# Fitting a minibinder to the strand edge of MecA

A tyrosine sits in a loop of MecA, an adaptor protein from Oscillospiraceae, with its ring close to the open edge of a β-sheet. Ring and edge together form the site for the 77-residue minibinder examined here. Every structure and every verdict on binding below is computed, and none has been measured.

Target sequence: MDIQPISSNKFIVGLTLDDMIELDITYDEMDYSNIETRRVIWTILDTVRKDTGRDVDPSGNLMIEAAPDPDGGCLLMFTVASGRNKKSETVVLKANATRIFEFENVDNLLDFLRFMPSNASKRIFSAEGKYRIELATDTANSLNRVINEYGRFIGKDSLTVAYTHEHWKELSTSTP

Starting binder: PTNLEKAIEYEGDELRNLLENAEEVVIEEYPYDEDRGYAELIIRIILDGRKYTFVLDFDKNGEIESAFLFIKKLPPQ

The two are predicted to dock like this:
């Protein structure tokens, strides 16, 4: 189990397939409305508390964003905060300010980049021969038809953005 | 006000927008129980390949004492 702090109230937990087997749960089974999922979440939070010393109080306000890994593991982003509405509103606005797209190969990425304004802000990432781009929402909207011709939309949620930043290698961002 | 109305006020525009645009909504409400010490409201929403599960617990006075949001990315289709 891999624990990656993001901020004072946010952290990412990466679960391998082996971790999921040990917890006796699959991604498809995860449903916080059932007791087994709640027990798994509390077990994870106890491990985080023990390993990091973070004061994670599960009796307060907790937001969990989950995405599957192809190998049968998953990624969980925990937001533990008082007053989710106030802090969540601020974080959501920033997270919703960008969109993540994925390209199967460098040729698709390069073909798309030919249509981008040279001064448009972008962040480019790579992993396992694939590429992701992070664009401001207004840039993505103006290029929507072109982006979908060469790549696909992955997400705009804070988990997708944080996962990309953490697990994909960012390529050079020096743009004249 | 109802527990649903309290939940919408507590969560704000996030829950309101989800409810307005949802592809599917399932709401379950469990009244206050002296043995467990809370009432519970569960709101499940499917929208744009994601399942949102809100779980709010209310004390004996009808005040929210805990709030959980679980957002699960669903497989394609």
């Amino acid at each position: 189990m891999d624990i990656q702090p993001i901020s004072s109230n946010k952290f990412i937990v990466g679960l391998t397939l082996d971790d999921m087997i040990e917890l006796d749960i699959t991604y498809d089974e995860m449903d916080y409305s059932n007791i087994e999922t709640r027990r798994v979440i509390w077990t994870i939070l106890d491990t985080v508390r023990k390993d990091t010393g973070r004061d994670v109080d599960p009796s307060g306000n907790l937001m969990i964003e989950a995405a599957p890994d192809p190998d049968g593991g998953c990624l969980l982003m925990f937001t533990v905060a008082s007053g989710r509405n106030k802090k969540s509103e601020t974080v959501v606005l920033k997270a919703n300010a960008t969109r993540i797209f994925e390209f199967e190969n460098v040729d698709n990425l390069l073909d798309f980049l030919r249509f981008m304004p040279s001064n448009a802000s972008k962040r480019i990432f790579s992993a396992e021969g694939k590429y992701r781009i992070e664009l401001a929402t207004d840039t993505a909207n103006s290029l929507n038809r072109v982006i979908n011709e060469y790549g696909r939309f992955i997400g705009k949620d804070s988990l997708t953005v944080a996962y990309t930043h953490e697990h994909w290698k960012e390529l050079s961002t020096s743009t004249p | 006000p109802t527990n649903l109305e309290k939940a919408i006020e507590y969560e704000g525009d996030e829950l309101r927008n989800l409810l307005e645009n949802a592809e599917e909504v399932v709401i379950e409400e469990y009244p206050y129980d002296e043995d467990r010490g809370y009432a519970e409201l569960i709101i499940r929403i499917i929208l744009d390949g994601r399942k949102y599960t809100f779980v709010l617990d209310f004390d004996k006075n009808g005040e929210i004492e805990s709030a959980f949001l679980f957002i699960k990315k669903l497989p394609p289709q």

That tyrosine is MecA's Tyr32, and the binder's Val55, Phe68 and Phe70 gather around it. Alongside, the binder's fourth strand pairs backbone to backbone with the target from Gly60 to Ala66. Each candidate carries mutations in the binder and is compared with the parent sequence, the best design up to that point.

## The first helix and the sheet face

Glu11Asp, in the first helix, is expected to make little difference. The glutamate forms a salt bridge with MecA's Arg84, whereas aspartate, one methylene shorter, finds no lasting partner. As the binder shifts, its Lys51 pairs with target Asp31 and its Ala67 backbone hydrogen-bonds to target Asn61, which may offset the loss. The parent sequence stays as it is.

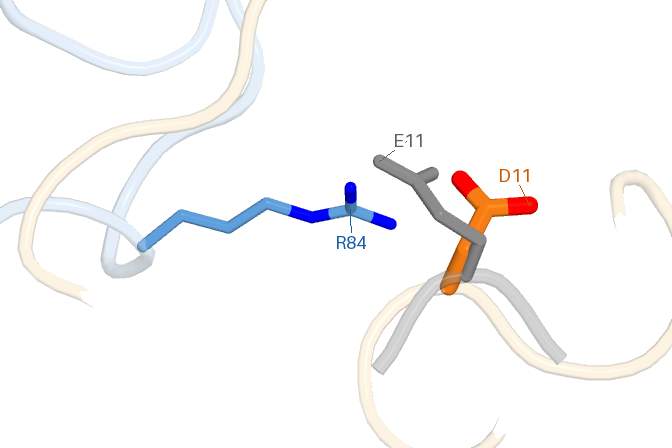
Glu11Asp near target Arg84, with the old binder laid onto the new pose, the old side chain in gray, the new one in orange and the target residue in blue. Only one of the repeated predictions is pictured each time, with dashes for its possible hydrogen bonds; the discussion ignores those that don't recur across predictions.

Tyr10His, next door, should neither help nor hurt, and is set aside. Tyrosine hydrogen-bonds to MecA's Asn61 and, through its backbone, to MecA's Asn85. The smaller histidine only grazes Asn61 in a shifted pose, suggesting that those bonds contribute little here.

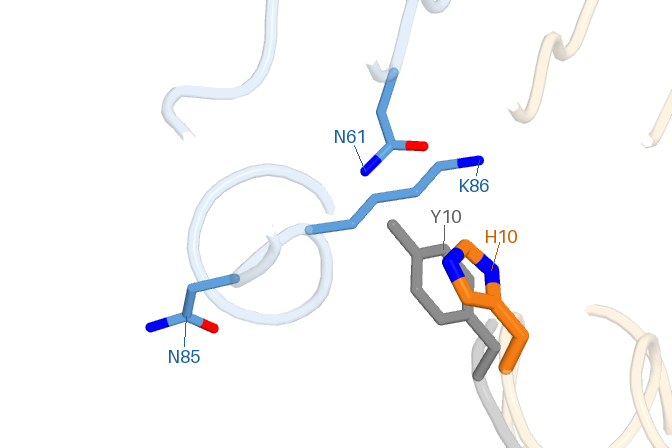
Tyr10His with target Asn61, Asn85 and Lys86.

On the third strand, Thr53Val leaves predicted binding about level and is not kept. The mutation trades a hydroxyl for a methyl group, and both side chains merely brush MecA's Asp31 and Ser33. The pose adjusts so that binder Lys51 and Phe70 reach that aspartate, without evident benefit.

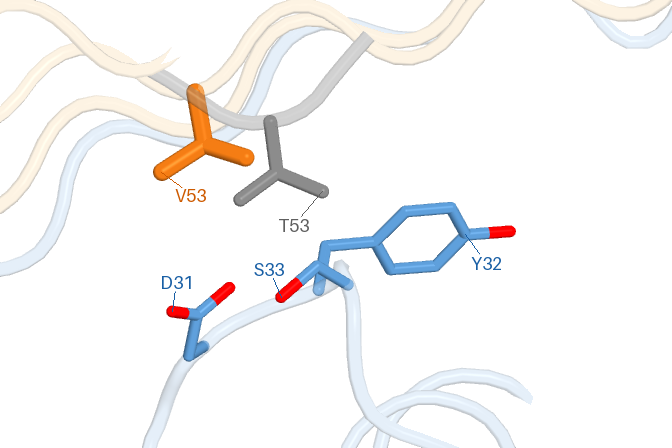
Thr53Val beside target Asp31, Tyr32 and Ser33.

No real change is expected from Ser66Tyr, on the fourth strand. Serine scarcely reaches MecA's Gly60, while tyrosine extends far enough to rest against MecA's Trp42. A new aromatic contact does not necessarily improve a design, and the parent sequence keeps its serine.

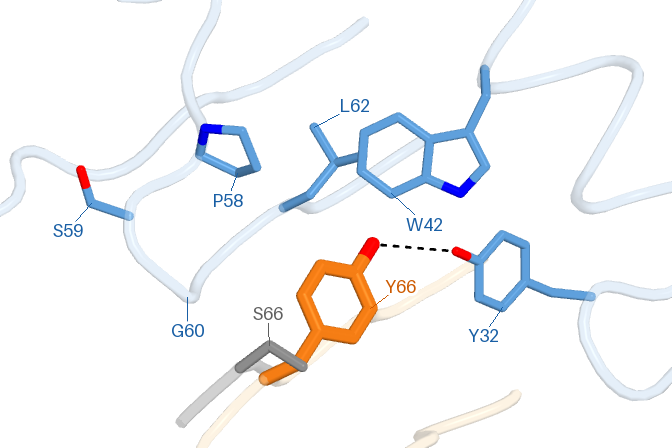
Ser66Tyr among target residues including Tyr32, Trp42 and Gly60.

## The second helix and the pairing strand

Glu14Leu, in the second helix, is expected to help, and this candidate becomes the parent sequence. Neither residue holds a steady contact with MecA, so direct interactions do not explain the gain. The pose moves, bringing binder Phe68 against target Pro58. Leucine removes a charge and suits a helix, so it may act through the binder's own packing or orientation.

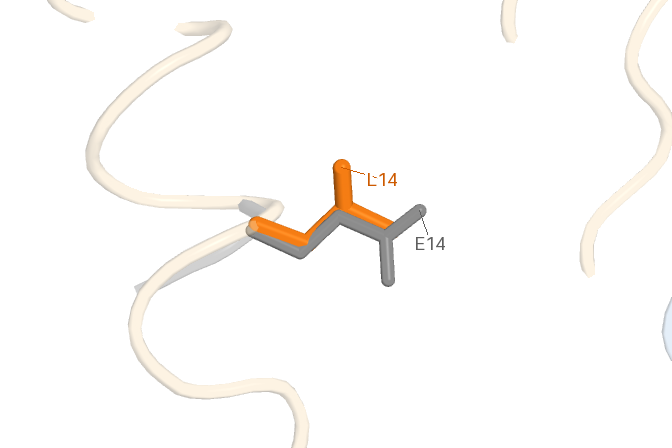
Glu14Leu, with the old binder laid onto the new pose and no target residue near enough to draw.

Lys72Phe, on the fourth strand, is expected to hurt badly and is dropped. Lysine lies against MecA's Tyr27 and hydrogen-bonds to the target backbone at Tyr27, Asp28 and Met30, where a helix gives way to a loop. Carbonyls exposed at the end of a helix are natural partners for an ammonium group. Phenylalanine touches target Tyr27, Met30 and Ala66 but cannot donate those bonds, a likely source of the penalty. In the altered pose, binder Phe70 also loses its hold on target Met30 and Ala66.

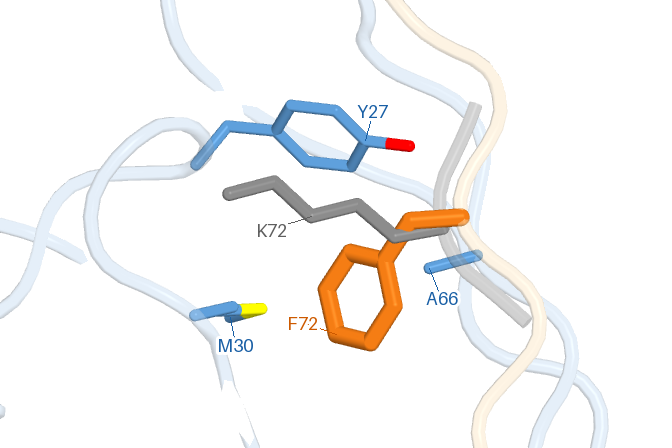
Lys72Phe with target Tyr27, Met30 and Ala66, the old binder superimposed on the new pose.

Phe70Tyr, on the same strand, adds only a hydroxyl and is expected to hurt severely. Phenylalanine nestles among MecA's Met30, Tyr32, Ile64 and Ala66; with tyrosine, the binder can no longer be placed reliably. A plausible reading is that this largely nonpolar pocket offers the hydroxyl neither room nor a partner. Phe70 stays.

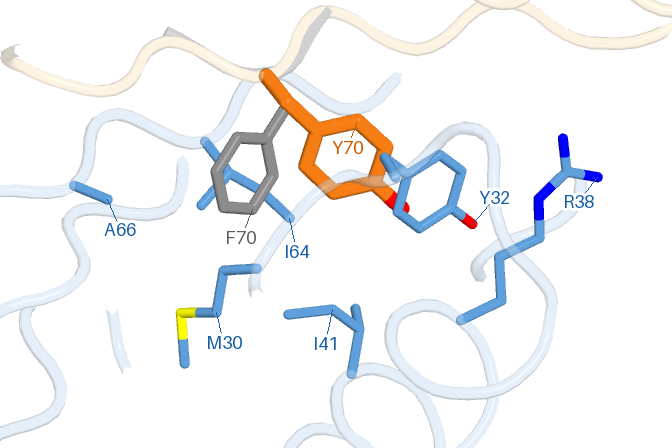
Phe70Tyr laid onto the earlier pose, among target residues including Met30, Tyr32, Ile64 and Ala66.

## The binder's loops and the polar rim

Ala22Tyr, in a binder loop, has no appreciable predicted effect. The pose shifts, but neither the methyl group nor the much larger ring settles against MecA, and the mutation is left behind.

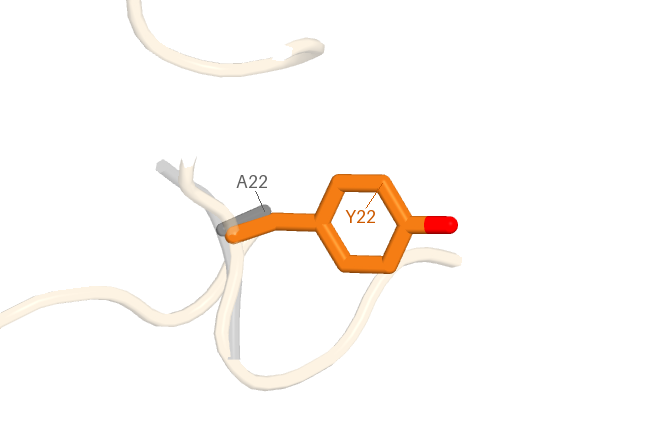
Ala22Tyr, with the old binder overlaid on the new pose and no target residue within drawing range.

On the second strand, Arg44Lys is expected to help, so it joins the parent sequence. Both arginine and lysine form a salt bridge with MecA's Asp31 and a hydrogen bond with its Ser33, although the pose changes. Lysine's compact charged tip may fit this target loop better than a broad guanidinium group, but the contacts alone do not separate them.

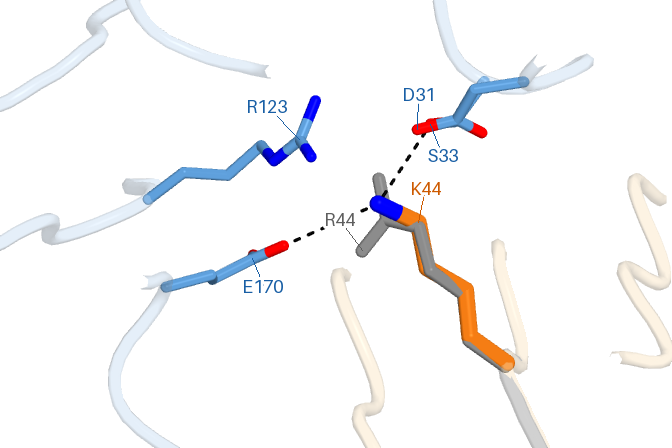
Arg44Lys with target Asp31, Ser33, Arg123 and Glu170, the old binder laid onto the new pose.

Arg50Tyr/Pro75Arg alters the third strand and the loop after the fourth, and the pair is expected to help. Neither original residue engages MecA steadily. In the new pose, Tyr50 lies against target Lys156 and Asp157, hydrogen-bonding to their backbone and to the aspartate side chain. Arg75 forms a salt bridge with target Asp28 and leans on target Pro68. Binder Lys73 also gains a bond to the backbone of target Ile154, while binder Phe70 parts from target Met30.

The wider interface probably accounts for the gain, though the credit cannot be divided between the mutations. Both pass into the parent sequence.

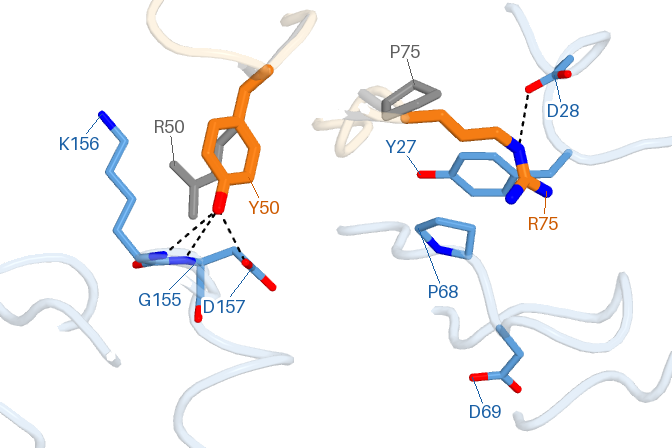
Arg50Tyr/Pro75Arg with target residues including Asp28, Pro68, Lys156 and Asp157, the old binder overlaid on the new pose.

Glu11Asp, tried in this newer background, is expected neither to help nor to hurt. By now the glutamate only skims MecA's Ser88 and Glu89, so there is little to lose when aspartate makes no stable contact. Binder Tyr10 also leaves target Arg84 at no apparent cost. Glu11 is retained.

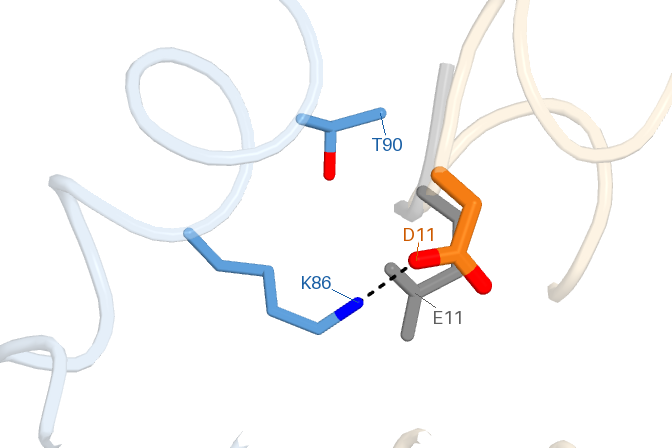
Glu11Asp near target Lys86 and Thr90.

## Along the pairing strand and the Tyr32 loop

Lys73Trp, at the end of the fourth strand, is expected to hurt. In the parent sequence, lysine makes a salt bridge with MecA's Asp157 and hydrogen-bonds to its Thr160 and the backbone of its Ile154. Tryptophan preserves the main-chain bonds to target Tyr27 and Ala66 and covers target Ala67 and Pro68, but gives up the polar side-chain links. Binder Tyr50 loses much of its grip on target Lys156 and Asp157 as well. The added nonpolar contact seems a poor trade for this network, and lysine remains.

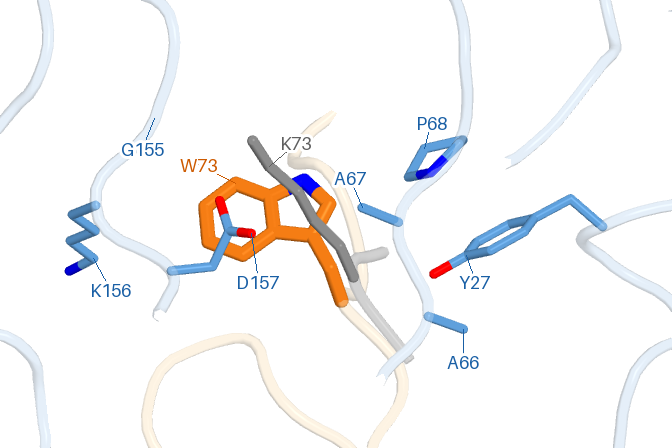
Lys73Trp with target residues including Tyr27, Ala67, Pro68 and Asp157.

When Phe70Tyr is made in the current parent sequence, it is expected to hurt greatly and is rejected. Phenylalanine here sits among MecA's Tyr32, Ile41, Ile64 and Ala66, while tyrosine has no persistent contact at all. The binder moves, separating its Val55 from target Tyr32 and its Tyr50 from the backbone of target Lys156. Even the broader interface apparently cannot make up for a hydroxyl at this position.

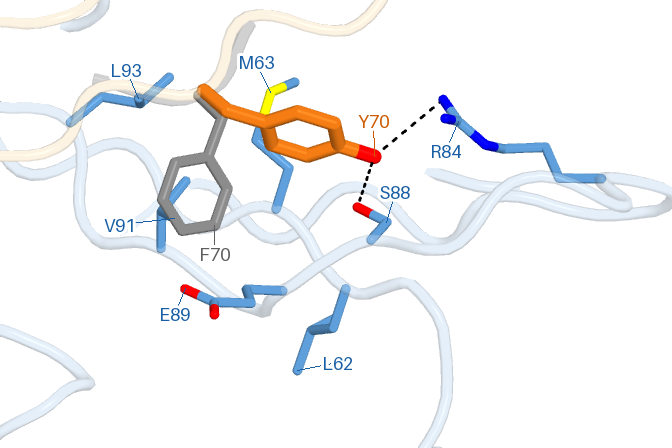
Phe70Tyr with the old binder laid onto the new pose, near target residues including Leu62, Met63, Arg84 and Leu93.

Lys44Arg restores the starting residue on the second strand and is expected to hurt. Arginine keeps the hydrogen bond to MecA's Ser33 but loses the salt bridge to its Asp31. That loss may contribute, yet arginine also trailed lysine earlier, when it did make the bridge. The preference is clearer than its cause, and Lys44 stays.

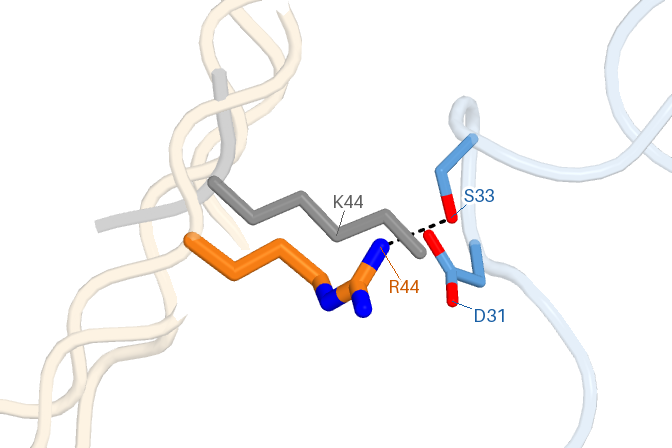
Lys44Arg beside target Asp31 and Ser33.

Back on the fourth strand, the prediction is that Lys72Val hurts. Valine suits a β-strand and still touches MecA's Tyr27, but it cannot bond to the target backbone at Tyr27, Asp28 and Met30. Binder Phe70 meanwhile exchanges target Ala66 for Met30. Since a small side chain suffers here as well as a bulky one, crowding is unlikely to be the whole explanation. The candidate is discarded.

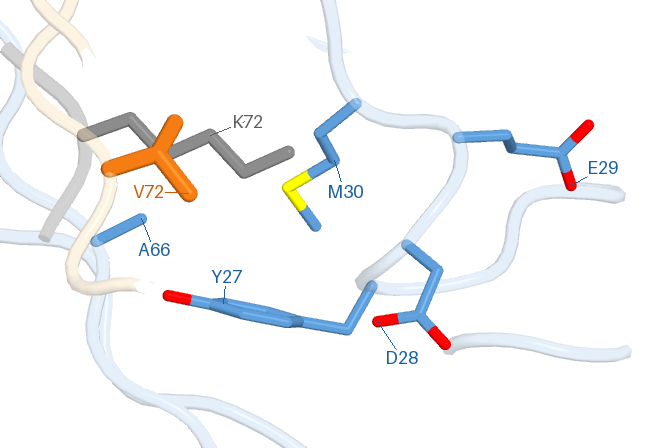
Lys72Val with target Tyr27, Asp28, Glu29, Met30 and Ala66.

Ala67Asn, earlier in that strand, comes out about even in predicted binding and is not adopted. Both residues use their main chain to pair with MecA's Gly60 and Leu62, which probably explains why the side chain matters little in this swap.

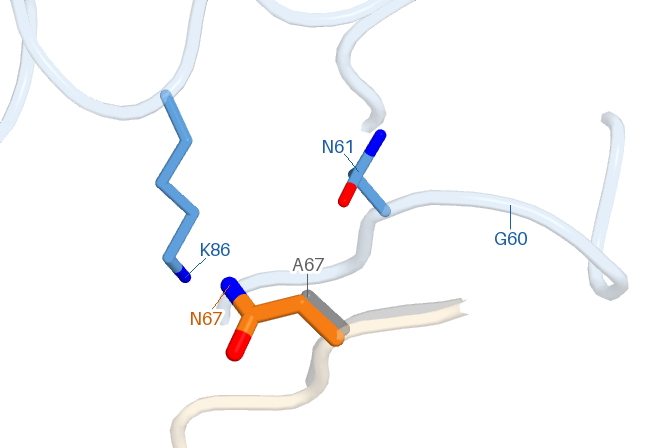
Ala67Asn near target Gly60, Asn61 and Lys86.

Lys72Tyr puts a hydroxyl-bearing ring on the fourth strand and is expected to hurt, so the parent sequence is unchanged. Tyrosine rests on MecA's Tyr27, but its hydroxyl does not take over lysine's bonds to the target backbone. Phenylalanine, valine and tyrosine all share this loss, which points to lysine's flexible reach and charged tip as the useful features.

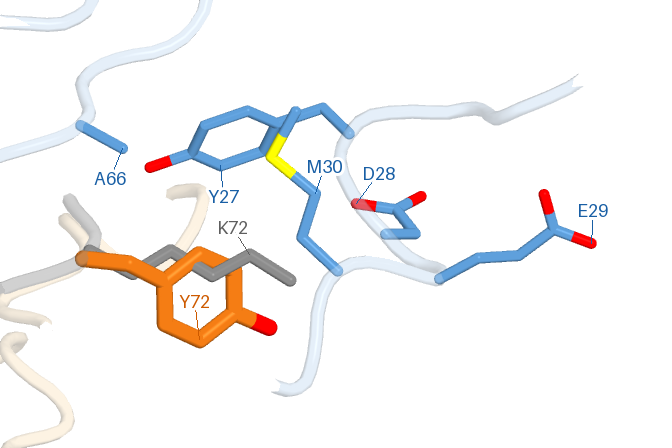
Lys72Tyr against target Tyr27, Asp28, Glu29, Met30 and Ala66.

Phe68Val shrinks a side chain on the same face of the strand; it is expected to help and is carried forward. Phenylalanine contacts MecA's Tyr32 and Leu62, and valine keeps only Tyr32, while binder Phe70 regains target Met30. That contact also returned in candidates that fared no better or worse, so it cannot explain the gain alone. The β-branched valine may steady the strand or ease crowding around the target's tyrosine.

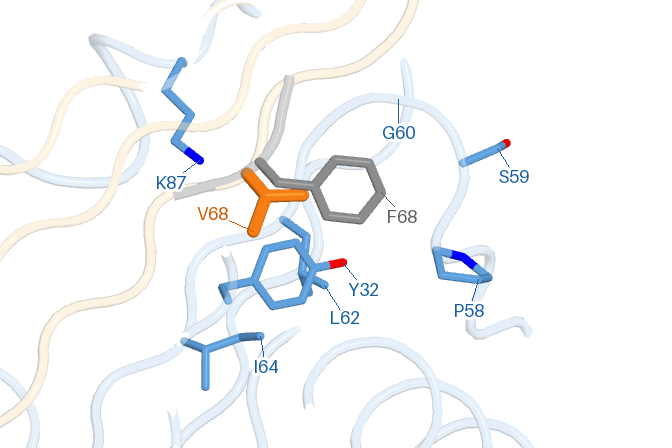
Phe68Val among target residues including Tyr32, Pro58, Leu62 and Ile64.

## The whole interface

The best design carries Glu14Leu/Arg44Lys/Arg50Tyr/Phe68Val/Pro75Arg. It is predicted to bind far better than the start, and its interface is modelled with confidence.

Final binder: PTNLEKAIEYEGDLLRNLLENAEEVVIEEYPYDEDRGYAELIIKIILDGYKYTFVLDFDKNGEIESAVLFIKKLRPQ

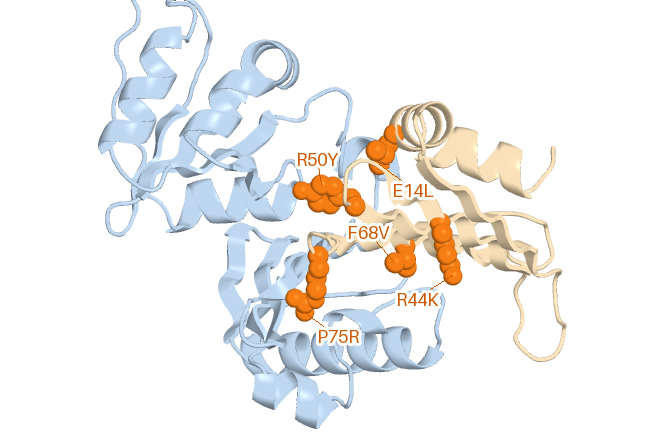
The final complex, with MecA in pale blue, the binder in pale orange and the side chains that differ from the start as orange spheres.

The predictions favor a binder that extends MecA's sheet, pairing the backbone of binder residues 67, 69, 71 and 73 with the target from Gly60 to Ala66. On that strand, position 70 calls for phenylalanine, which fills the pocket lined by target Met30, Tyr32, Ile41, Ile64 and Ala66. Position 68 does better with a compact valine against target Tyr32 than with another phenylalanine.

Around this core, the models prefer lysines: at binder position 72 for the target backbone near Tyr27, at 73 for the target region around Ile154, and at 44 for target Asp31 and Ser33. The binder's Tyr50 and Arg75 are favored as a pair, the first reaching MecA's Lys156 and Asp157 and the second its Asp28. Leucine is preferred to glutamate at binder position 14 and lies against target Leu93 in the final model, although its benefit appears before that contact does.

The changes to avoid, according to the predictions, are a hydroxyl on the ring at binder position 70, aromatic or nonpolar replacements at 72, tryptophan at 73 and arginine at 44.